Student: How does a small binder grip a surface where greasy side chains, which favor burial, sit among charged ones, which need water or a partner? That is the problem at this mostly helical site on shikimate kinase.

The target sequence is: MMLSEGFMENSQRYYIIGYIGAERREAGRKLSQKLGCELLILDDEIERLDGRNVKRLCMINGEHAYRNHEFEVLSKLDDANCKLGCAKNEVYPDRLVVVCGDGVVLDEMSLEIIKKGKAVFIEEDIDVLWERAKNDDTVPYAFMYGDDEIKKEKLFREMYEMRLPLYRQAADENSDRMDENPDKRSI

The starting minibinder, 68 residues long, is: GSLSLLEFRMVLQELFKGLPKEERSAFLPLFNEIASSSNSQKLVDKVYKAIKEGKVKSAADLQKVIDS

This is the structural model for those sequences.
Amino acid sequence: MMLSEGFMENSQRYYIIGYIGAERREAGRKLSQKLGCELLILDDEIERLDGRNVKRLCMINGEHAYRNHEFEVLSKLDDANCKLGCAKNEVYPDRLVVVCGDGVVLDEMSLEIIKKGKAVFIEEDIDVLWERAKNDDTVPYAFMYGDDEIKKEKLFREMYEMRLPLYRQAADENSDRMDENPDKRSI
Amino acid sequence: GSLSLLEFRMVLQELFKGLPKEERSAFLPLFNEIASSSNSQKLVDKVYKAIKEGKVKSAADLQKVIDS
């Protein structure tokens, strides 16, 4: 056995994941306070390093640019000896709660880094997620700013359904077997 | 011309999307090996050429191209 269960349980890194509209930042703040460790919000760190907020980055350069910037930060977190050329202002503590972007689970290499820590999926009812997201001007996706409200909500719900298994898989790999009852997950 | 390292990363991820979980997890260390090389652009170009020629179908194939 290459790794023991005890090694996985001793992870010093927590990765908060979830969809557009999920209260990932607040969950991260609460967890970091509870654990007495630092908080890193990937979107804010990307902006600090790049100079552009993630909405601008994604609108101008596309979703792949957003995923790549997330990967670059995650890679620096994963590189304990800075072998990938960490700048002085890119050295991160071992004990950390990391709030990830809504689409980080689409990126296989980013997921491999997240799996080294503990993924925490902030699962919320899709209707609640939509109500928060529909008027949120920080959402980085062009389809959310069109004129057709019915089309916007349809695309929002379809994208959630496509991503939901990825969030659940990432969280399941880091925790005890979860109850398959959807009502428990919605709480 | 040539692919940036991050564009190459996306090429690798697309190439291996359909592979078993074990194969896909091996690519992060191999990507990092390429990225940390003093000749990283030359390795990117060599591996990308091999991908276009249909010579990379596994993590082992990728390692062979890196080592060649």

Tutor: It has to match both kinds of chemistry at close range. All structures and changes in binding discussed here are a model's predictions, not experimental observations. Each trial mutates the parent, meaning the best binder so far.

Student: What does R9H/F27Y do? In the binder's first helix, Arg9 hydrogen-bonds to target Asn68, forms a salt bridge with Asp107 and lies against Phe71 and Met109. Phe27, in the second helix, only grazes Met109.

Tutor: It ranks far worse, and the model cannot place it with confidence. Histidine is shorter than arginine and mostly uncharged, so it probably cannot serve those partners, though Tyr27 may contribute.

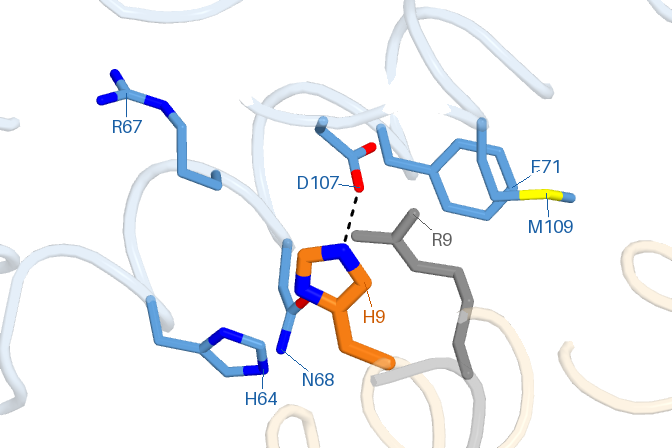
R9H among target Asn68, Phe71, Asp107 and Met109, with the old side chain gray, the new one orange and the target's residues blue. Dashes in these pictures mark polar contacts in a single prediction; a bond that most other predictions lack is treated as absent in the text.

Student: And R9Y/Q13K? Besides Arg9, this replaces first-helix Gln13, which hydrogen-bonds to target Asp107 and the backbone of Glu108 and Met109, while resting on Met109.

Tutor: Predicted binding is sharply reduced, with no reliable pose. Tyrosine cannot form the salt bridge, and lysine lacks glutamine's ability to both donate and accept hydrogen bonds. Either loss could be responsible.

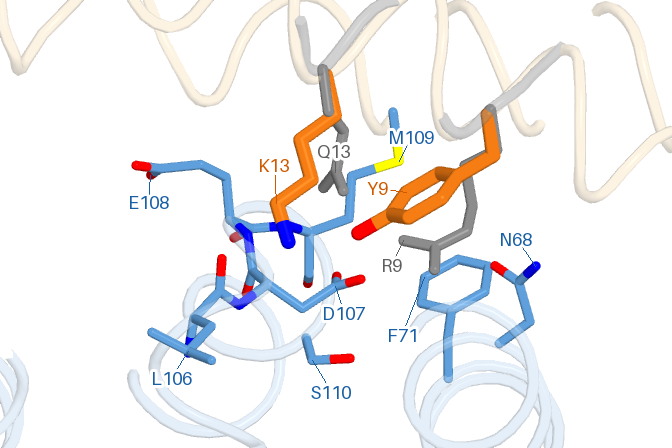
R9Y/Q13K laid onto the parent's pose, near target Asn68, Asp107, Glu108 and Met109.

Student: What about L6E/L28E? First-helix Leu6 sits against target Asn68 and Glu72, and second-helix Leu28 against Phe71, Met109, Glu112 and Ile113.

Tutor: This ranks much lower, and its placement is uncertain. Each new carboxylate would approach a target glutamate, and Glu28 would also face a greasy patch, so repulsion and the cost of shedding water are plausible causes.

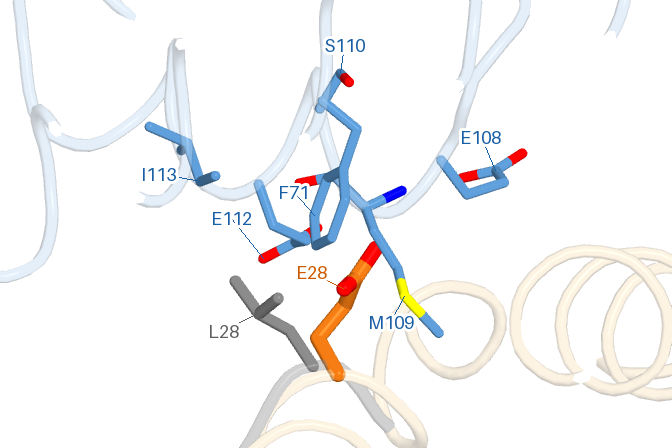
L28E overlaid on the parent's pose, with target Phe71, Met109, Glu112 and Ile113.

Student: How does L6D/M10K fare? Leu6 changes again, along with first-helix Met10, which leans on target His64.

Tutor: By the model, it is far less likely to bind, and no convincing complex emerges. Asp6 may repel target Glu72, while Lys10 may cover the histidine ring less well than methionine.

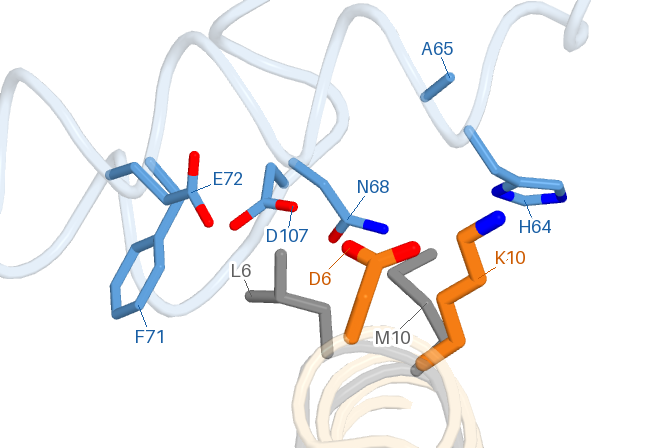
L6D/M10K laid onto the parent's pose, near target His64, Asn68 and Glu72.

Student: Next is Q13Y/A35K. Gln13 holds those hydrogen bonds around target Asp107, and second-helix Ala35 just brushes target Leu84.

Tutor: It ranks far lower, without a dependable pose. A bulky ring probably cannot reproduce the amide's close fit to the target backbone, although Lys35 is not cleared.

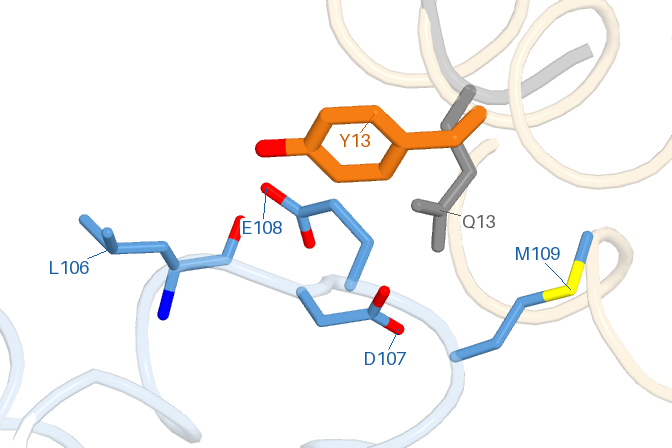
Q13Y overlaid on the parent's pose, beside target Asp107, Glu108 and Met109.

Student: What happens with R24Y/F31V, both in the second helix? Arg24 lies along target Glu108 and pairs with its charge. Phe31 meets Phe71 and Met109.

Tutor: Predicted binding is greatly reduced, and the model settles on no trustworthy arrangement. Tyrosine removes the charge, and valine probably falls short of the hydrophobic patch. Their effects cannot be separated.

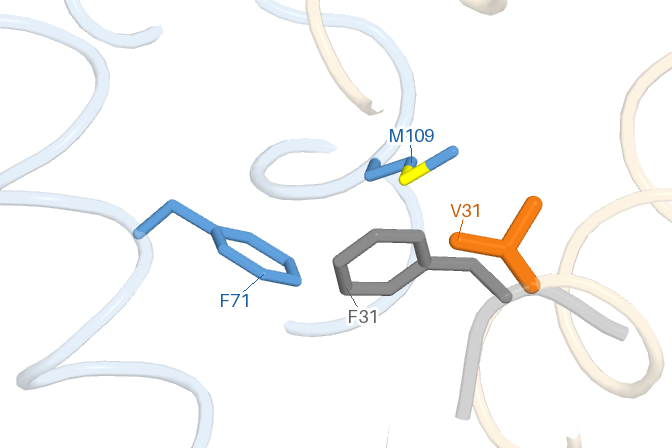
F31V laid onto the parent's pose, facing target Phe71 and Met109.

Student: And L6S/E33Q? Leu6 contacts target Asn68 and Glu72, while second-helix Glu33 has no lasting contact with the target.

Tutor: This ranks better and becomes the parent. Ser6 only skims Asn68, and Gln33 stays clear, so new contacts do not explain the gain. A small neutral residue may suit this polar edge better than leucine or an acid, or removing Glu33's charge may help near an acidic surface.

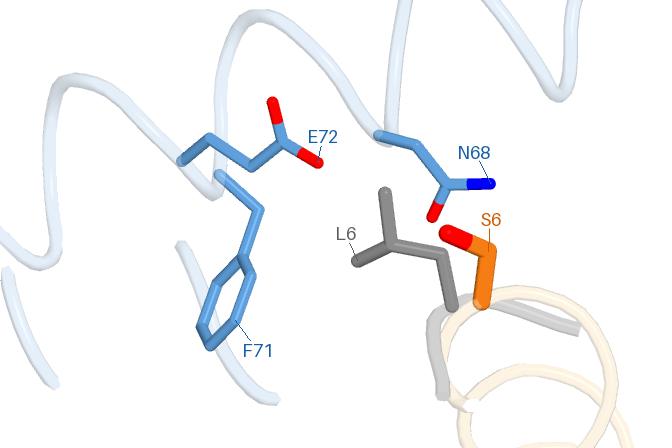
L6S beside target Asn68, Phe71 and Glu72.

Student: On that parent, what does L28Q/F31Y do? Leu28 now touches target Phe71, Glu112 and Ile113, and Phe31 touches Phe71 and Met109.

Tutor: It ranks much worse. Gln28 still reaches Phe71 and Ile113 but loses Glu112, and Tyr31 keeps both partners. Contact alone is apparently not enough: an amide and a hydroxyl may be costly to bury against greasy side chains.

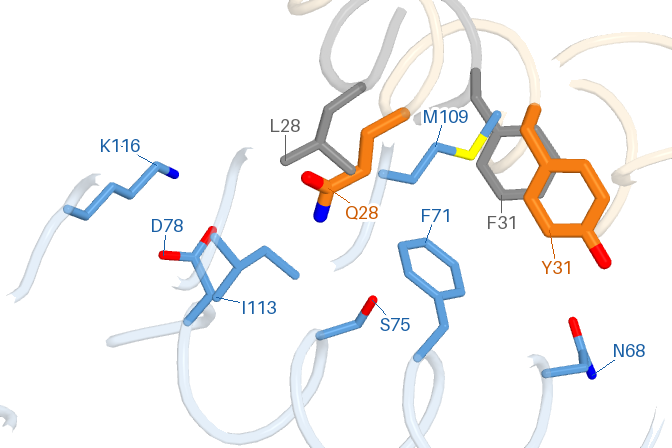
L28Q/F31Y with target Phe71, Met109 and Ile113.

Student: How about R9K/L28V? Arg9 links target Asn68 and Asp107 across Phe71 and Met109, and Leu28 adjoins it on Phe71.

Tutor: The model finds it far less likely to bind and offers no firm pose. Lysine keeps the charge but lacks arginine's flat, branched hydrogen-bonding group, while valine has less reach than leucine. Even these conservative swaps may spoil the fit.

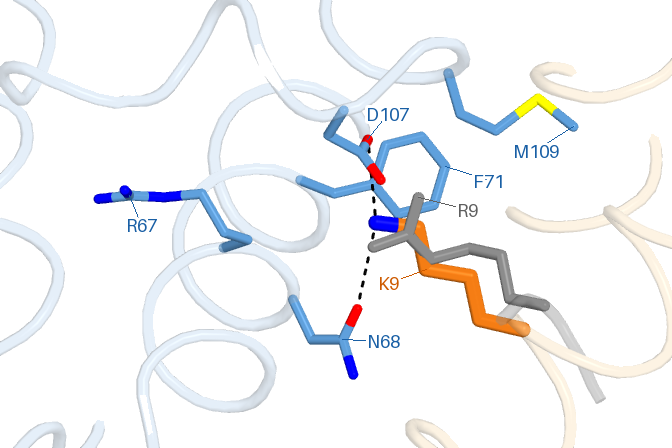
R9K near target Asn68, Phe71, Asp107 and Met109.

Student: What of R9M/R24W? These arginines form salt bridges with target Asp107 and Glu108, respectively.

Tutor: Predicted binding is heavily reduced, and the docking is unresolved. Both replacements offer hydrophobic surface, but neither can balance a carboxylate, which probably matters here.

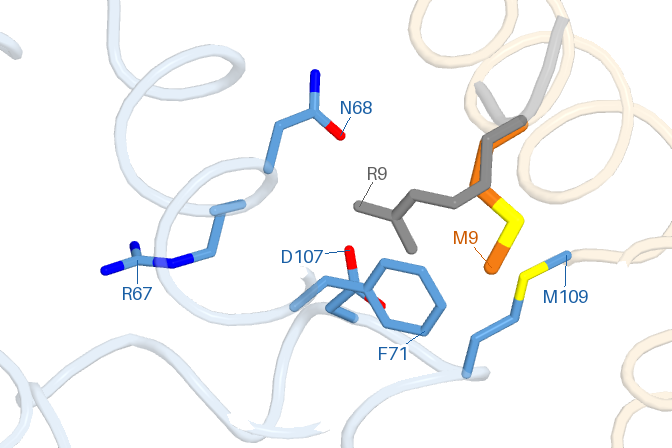
R9M overlaid on the parent's pose, with target Asn68, Phe71, Asp107 and Met109.

Student: Then L28I/P29N? Leu28 rests on target Phe71, Glu112 and Ile113. Its second-helix neighbor Pro29 makes no steady contact.

Tutor: It ranks far higher and is carried forward as the parent. Ile28 keeps Phe71 and Glu112 and trades Ile113 for Met109, while Asn29 remains off the target. Binder Arg24 switches its salt bridge from Glu108 to Glu112, though this puts it near the target's positive Lys115. Isoleucine may fit the patch better, or replacing proline may relax the helix; neither is tested alone.

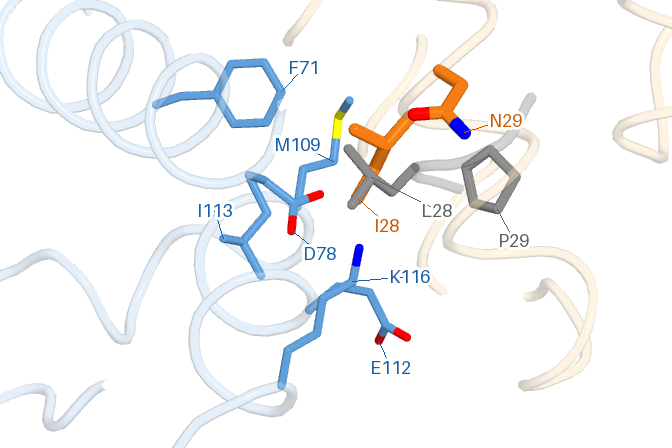
L28I/P29N with target Phe71, Met109, Glu112 and Ile113.

Student: What does Q13R/F16N do to this parent? Gln13 retains its bonds to target Asp107 and the nearby backbone. First-helix Phe16 covers Glu108, Met109 and Glu112.

Tutor: It ranks far worse, with no credible pose. Arginine might seem suited to Asp107, but like lysine it cannot accept hydrogen bonds as glutamine does. Asn16 also gives up a broad packing surface.

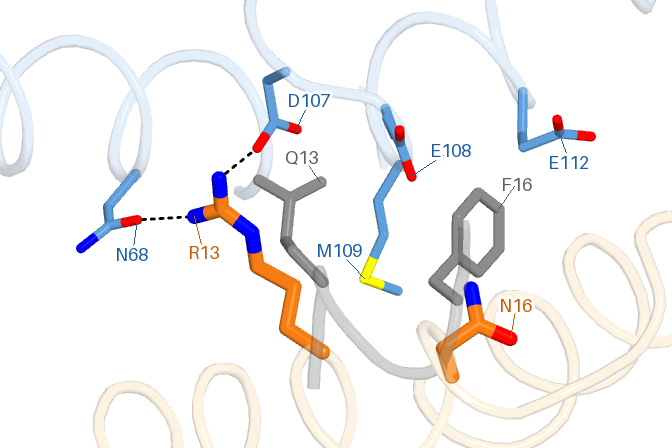
Q13R/F16N near target Asp107, Glu108, Met109 and Glu112.

Student: And E7L/M10K? First-helix Glu7 has no stable target contact, and Met10 lies on target His64.

Tutor: This is much less likely to bind, by the model. Neither new residue holds on to the target, and the binder shifts. Its Ser25 gains a hydrogen bond to target Lys116, Ile28 meets Ile113 and Asn32 meets Asp79. However, Arg9 leaves Met109, and Gln13 loses its backbone bonds. Met10 may help hold the first helix in place.

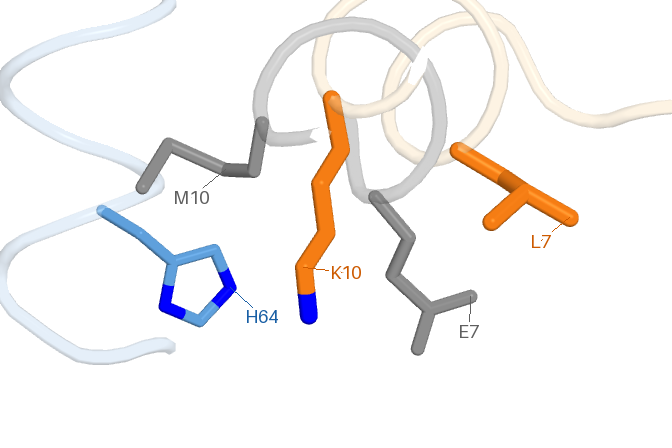
E7L/M10K with target His64.

Student: What about E7F/R9Y? Glu7 is off the interface, while Arg9 engages target Asn68, Phe71, Asp107 and Met109.

Tutor: It ranks far lower and cannot be positioned reliably. Every variant lacking Arg9 has fared this way, which makes its loss the main suspect, though another mutation always accompanies it.

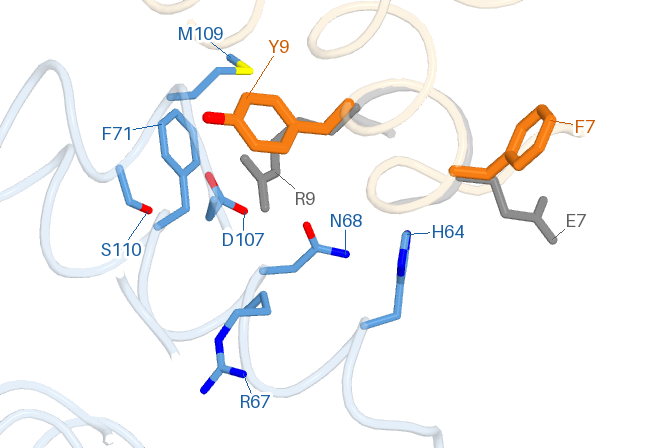
E7F/R9Y laid onto the parent's pose, near target His64, Asn68, Phe71 and Asp107.

Student: How does K17L/S36D turn out? First-helix Lys17 lies against target Glu108, and second-helix Ser36 lightly touches Leu84.

Tutor: It ranks worse, though less severely. Leu17 still contacts Glu108, but Asp36 has no steady partner. Binder Arg24 loses its salt bridge to Glu112, and Asn32 slips off Leu84. Both mutations make the binder more negative, which may be unfavorable at this acidic site.

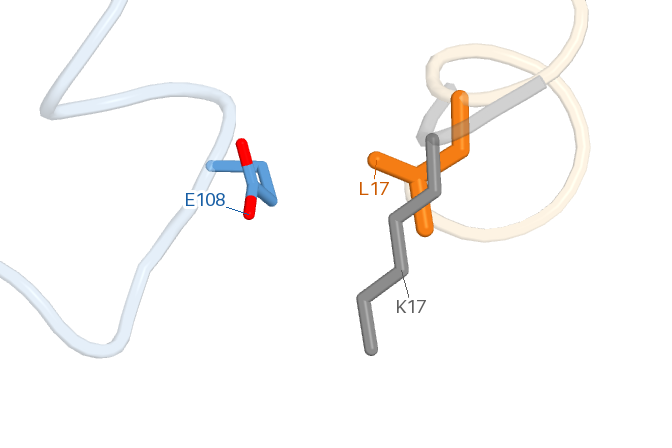
K17L beside target Glu108.

Student: And M10K/I28L? Met10 contacts target His64, and Ile28 contacts Phe71, Met109 and Glu112.

Tutor: Predicted binding is strongly reduced. Lys10 again lets go of His64, and Leu28 exchanges Glu112 for Ile113. Binder Gln13 loses its bond to the Met109 backbone, and Arg24 moves away from both Glu112 and Lys115. The result fits a preference for Met10 and Ile28 without isolating either.

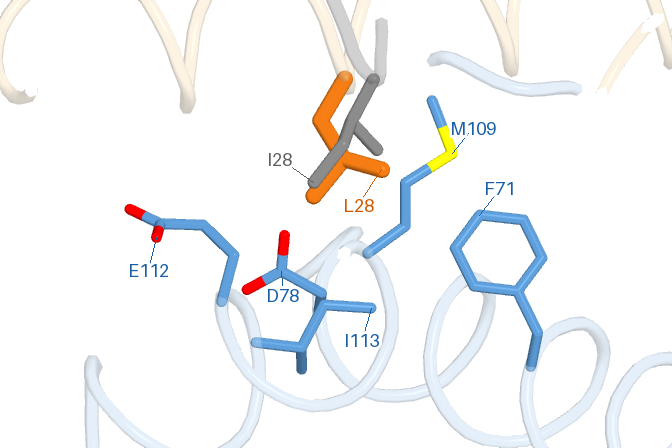
I28L with target Phe71, Met109, Glu112 and Ile113.

Student: What does K17D/N32D do? Lys17 rests on target Glu108. Second-helix Asn32 hydrogen-bonds to Ser75 and touches Leu84.

Tutor: It ranks much worse, with no secure pose. Asp17 would face a like charge, and Asp32 would lose the amide's hydrogen-bond donor while bringing charge beside a leucine. Either could be disruptive.

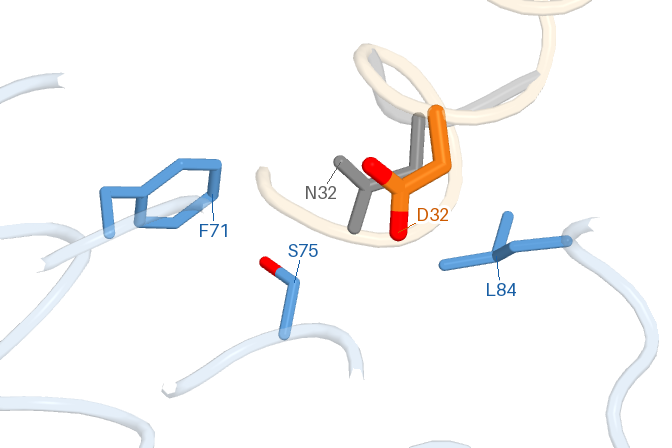
N32D overlaid on the parent's pose, with target Phe71, Ser75 and Leu84.

Student: Which design is best overall?

Tutor: The one carrying L6S/L28I/P29N/E33Q. It ranks far better than the start, and its predicted interface is confident.

Its sequence is: GSLSLSEFRMVLQELFKGLPKEERSAFINLFNQIASSSNSQKLVDKVYKAIKEGKVKSAADLQKVIDS

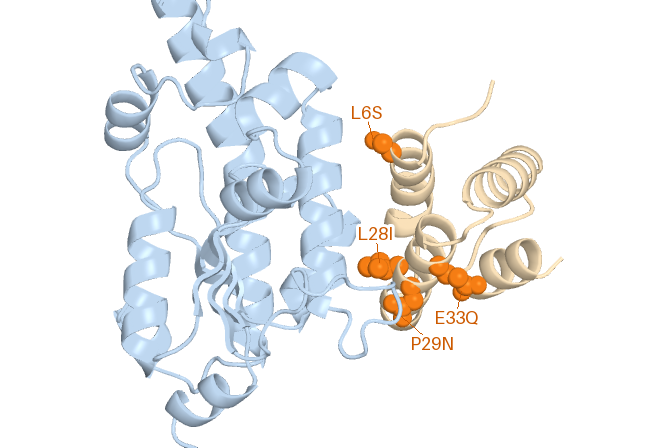
The final complex, with the target pale blue, the binder pale orange and the side chains that differ from the start as orange spheres.

Student: So what does this target want from a binder?

Tutor: Since the mutations come in pairs, each position's role is an inference. The predictions favor nonpolar cover over target Phe71 and Met109, supplied by binder Ile28 and Phe31, with Phe16 also on Met109 and Met10 on His64. Around that core they favor precise polar partners: Arg9 for target Asn68 and Asp107, Gln13 for Asp107 and the adjoining backbone, Arg24 for Glu112, and Asn32 for Ser75. Binder Lys17 suits the neighborhood of Glu108, and the best design has a small neutral residue at position 6, no proline at 29 and no charge at 33.

They disfavor acids facing the target's carboxylates, polar or smaller side chains in the greasy core, lysine at position 10, and replacing Arg9 or Gln13, even with residues whose charge looks suitable.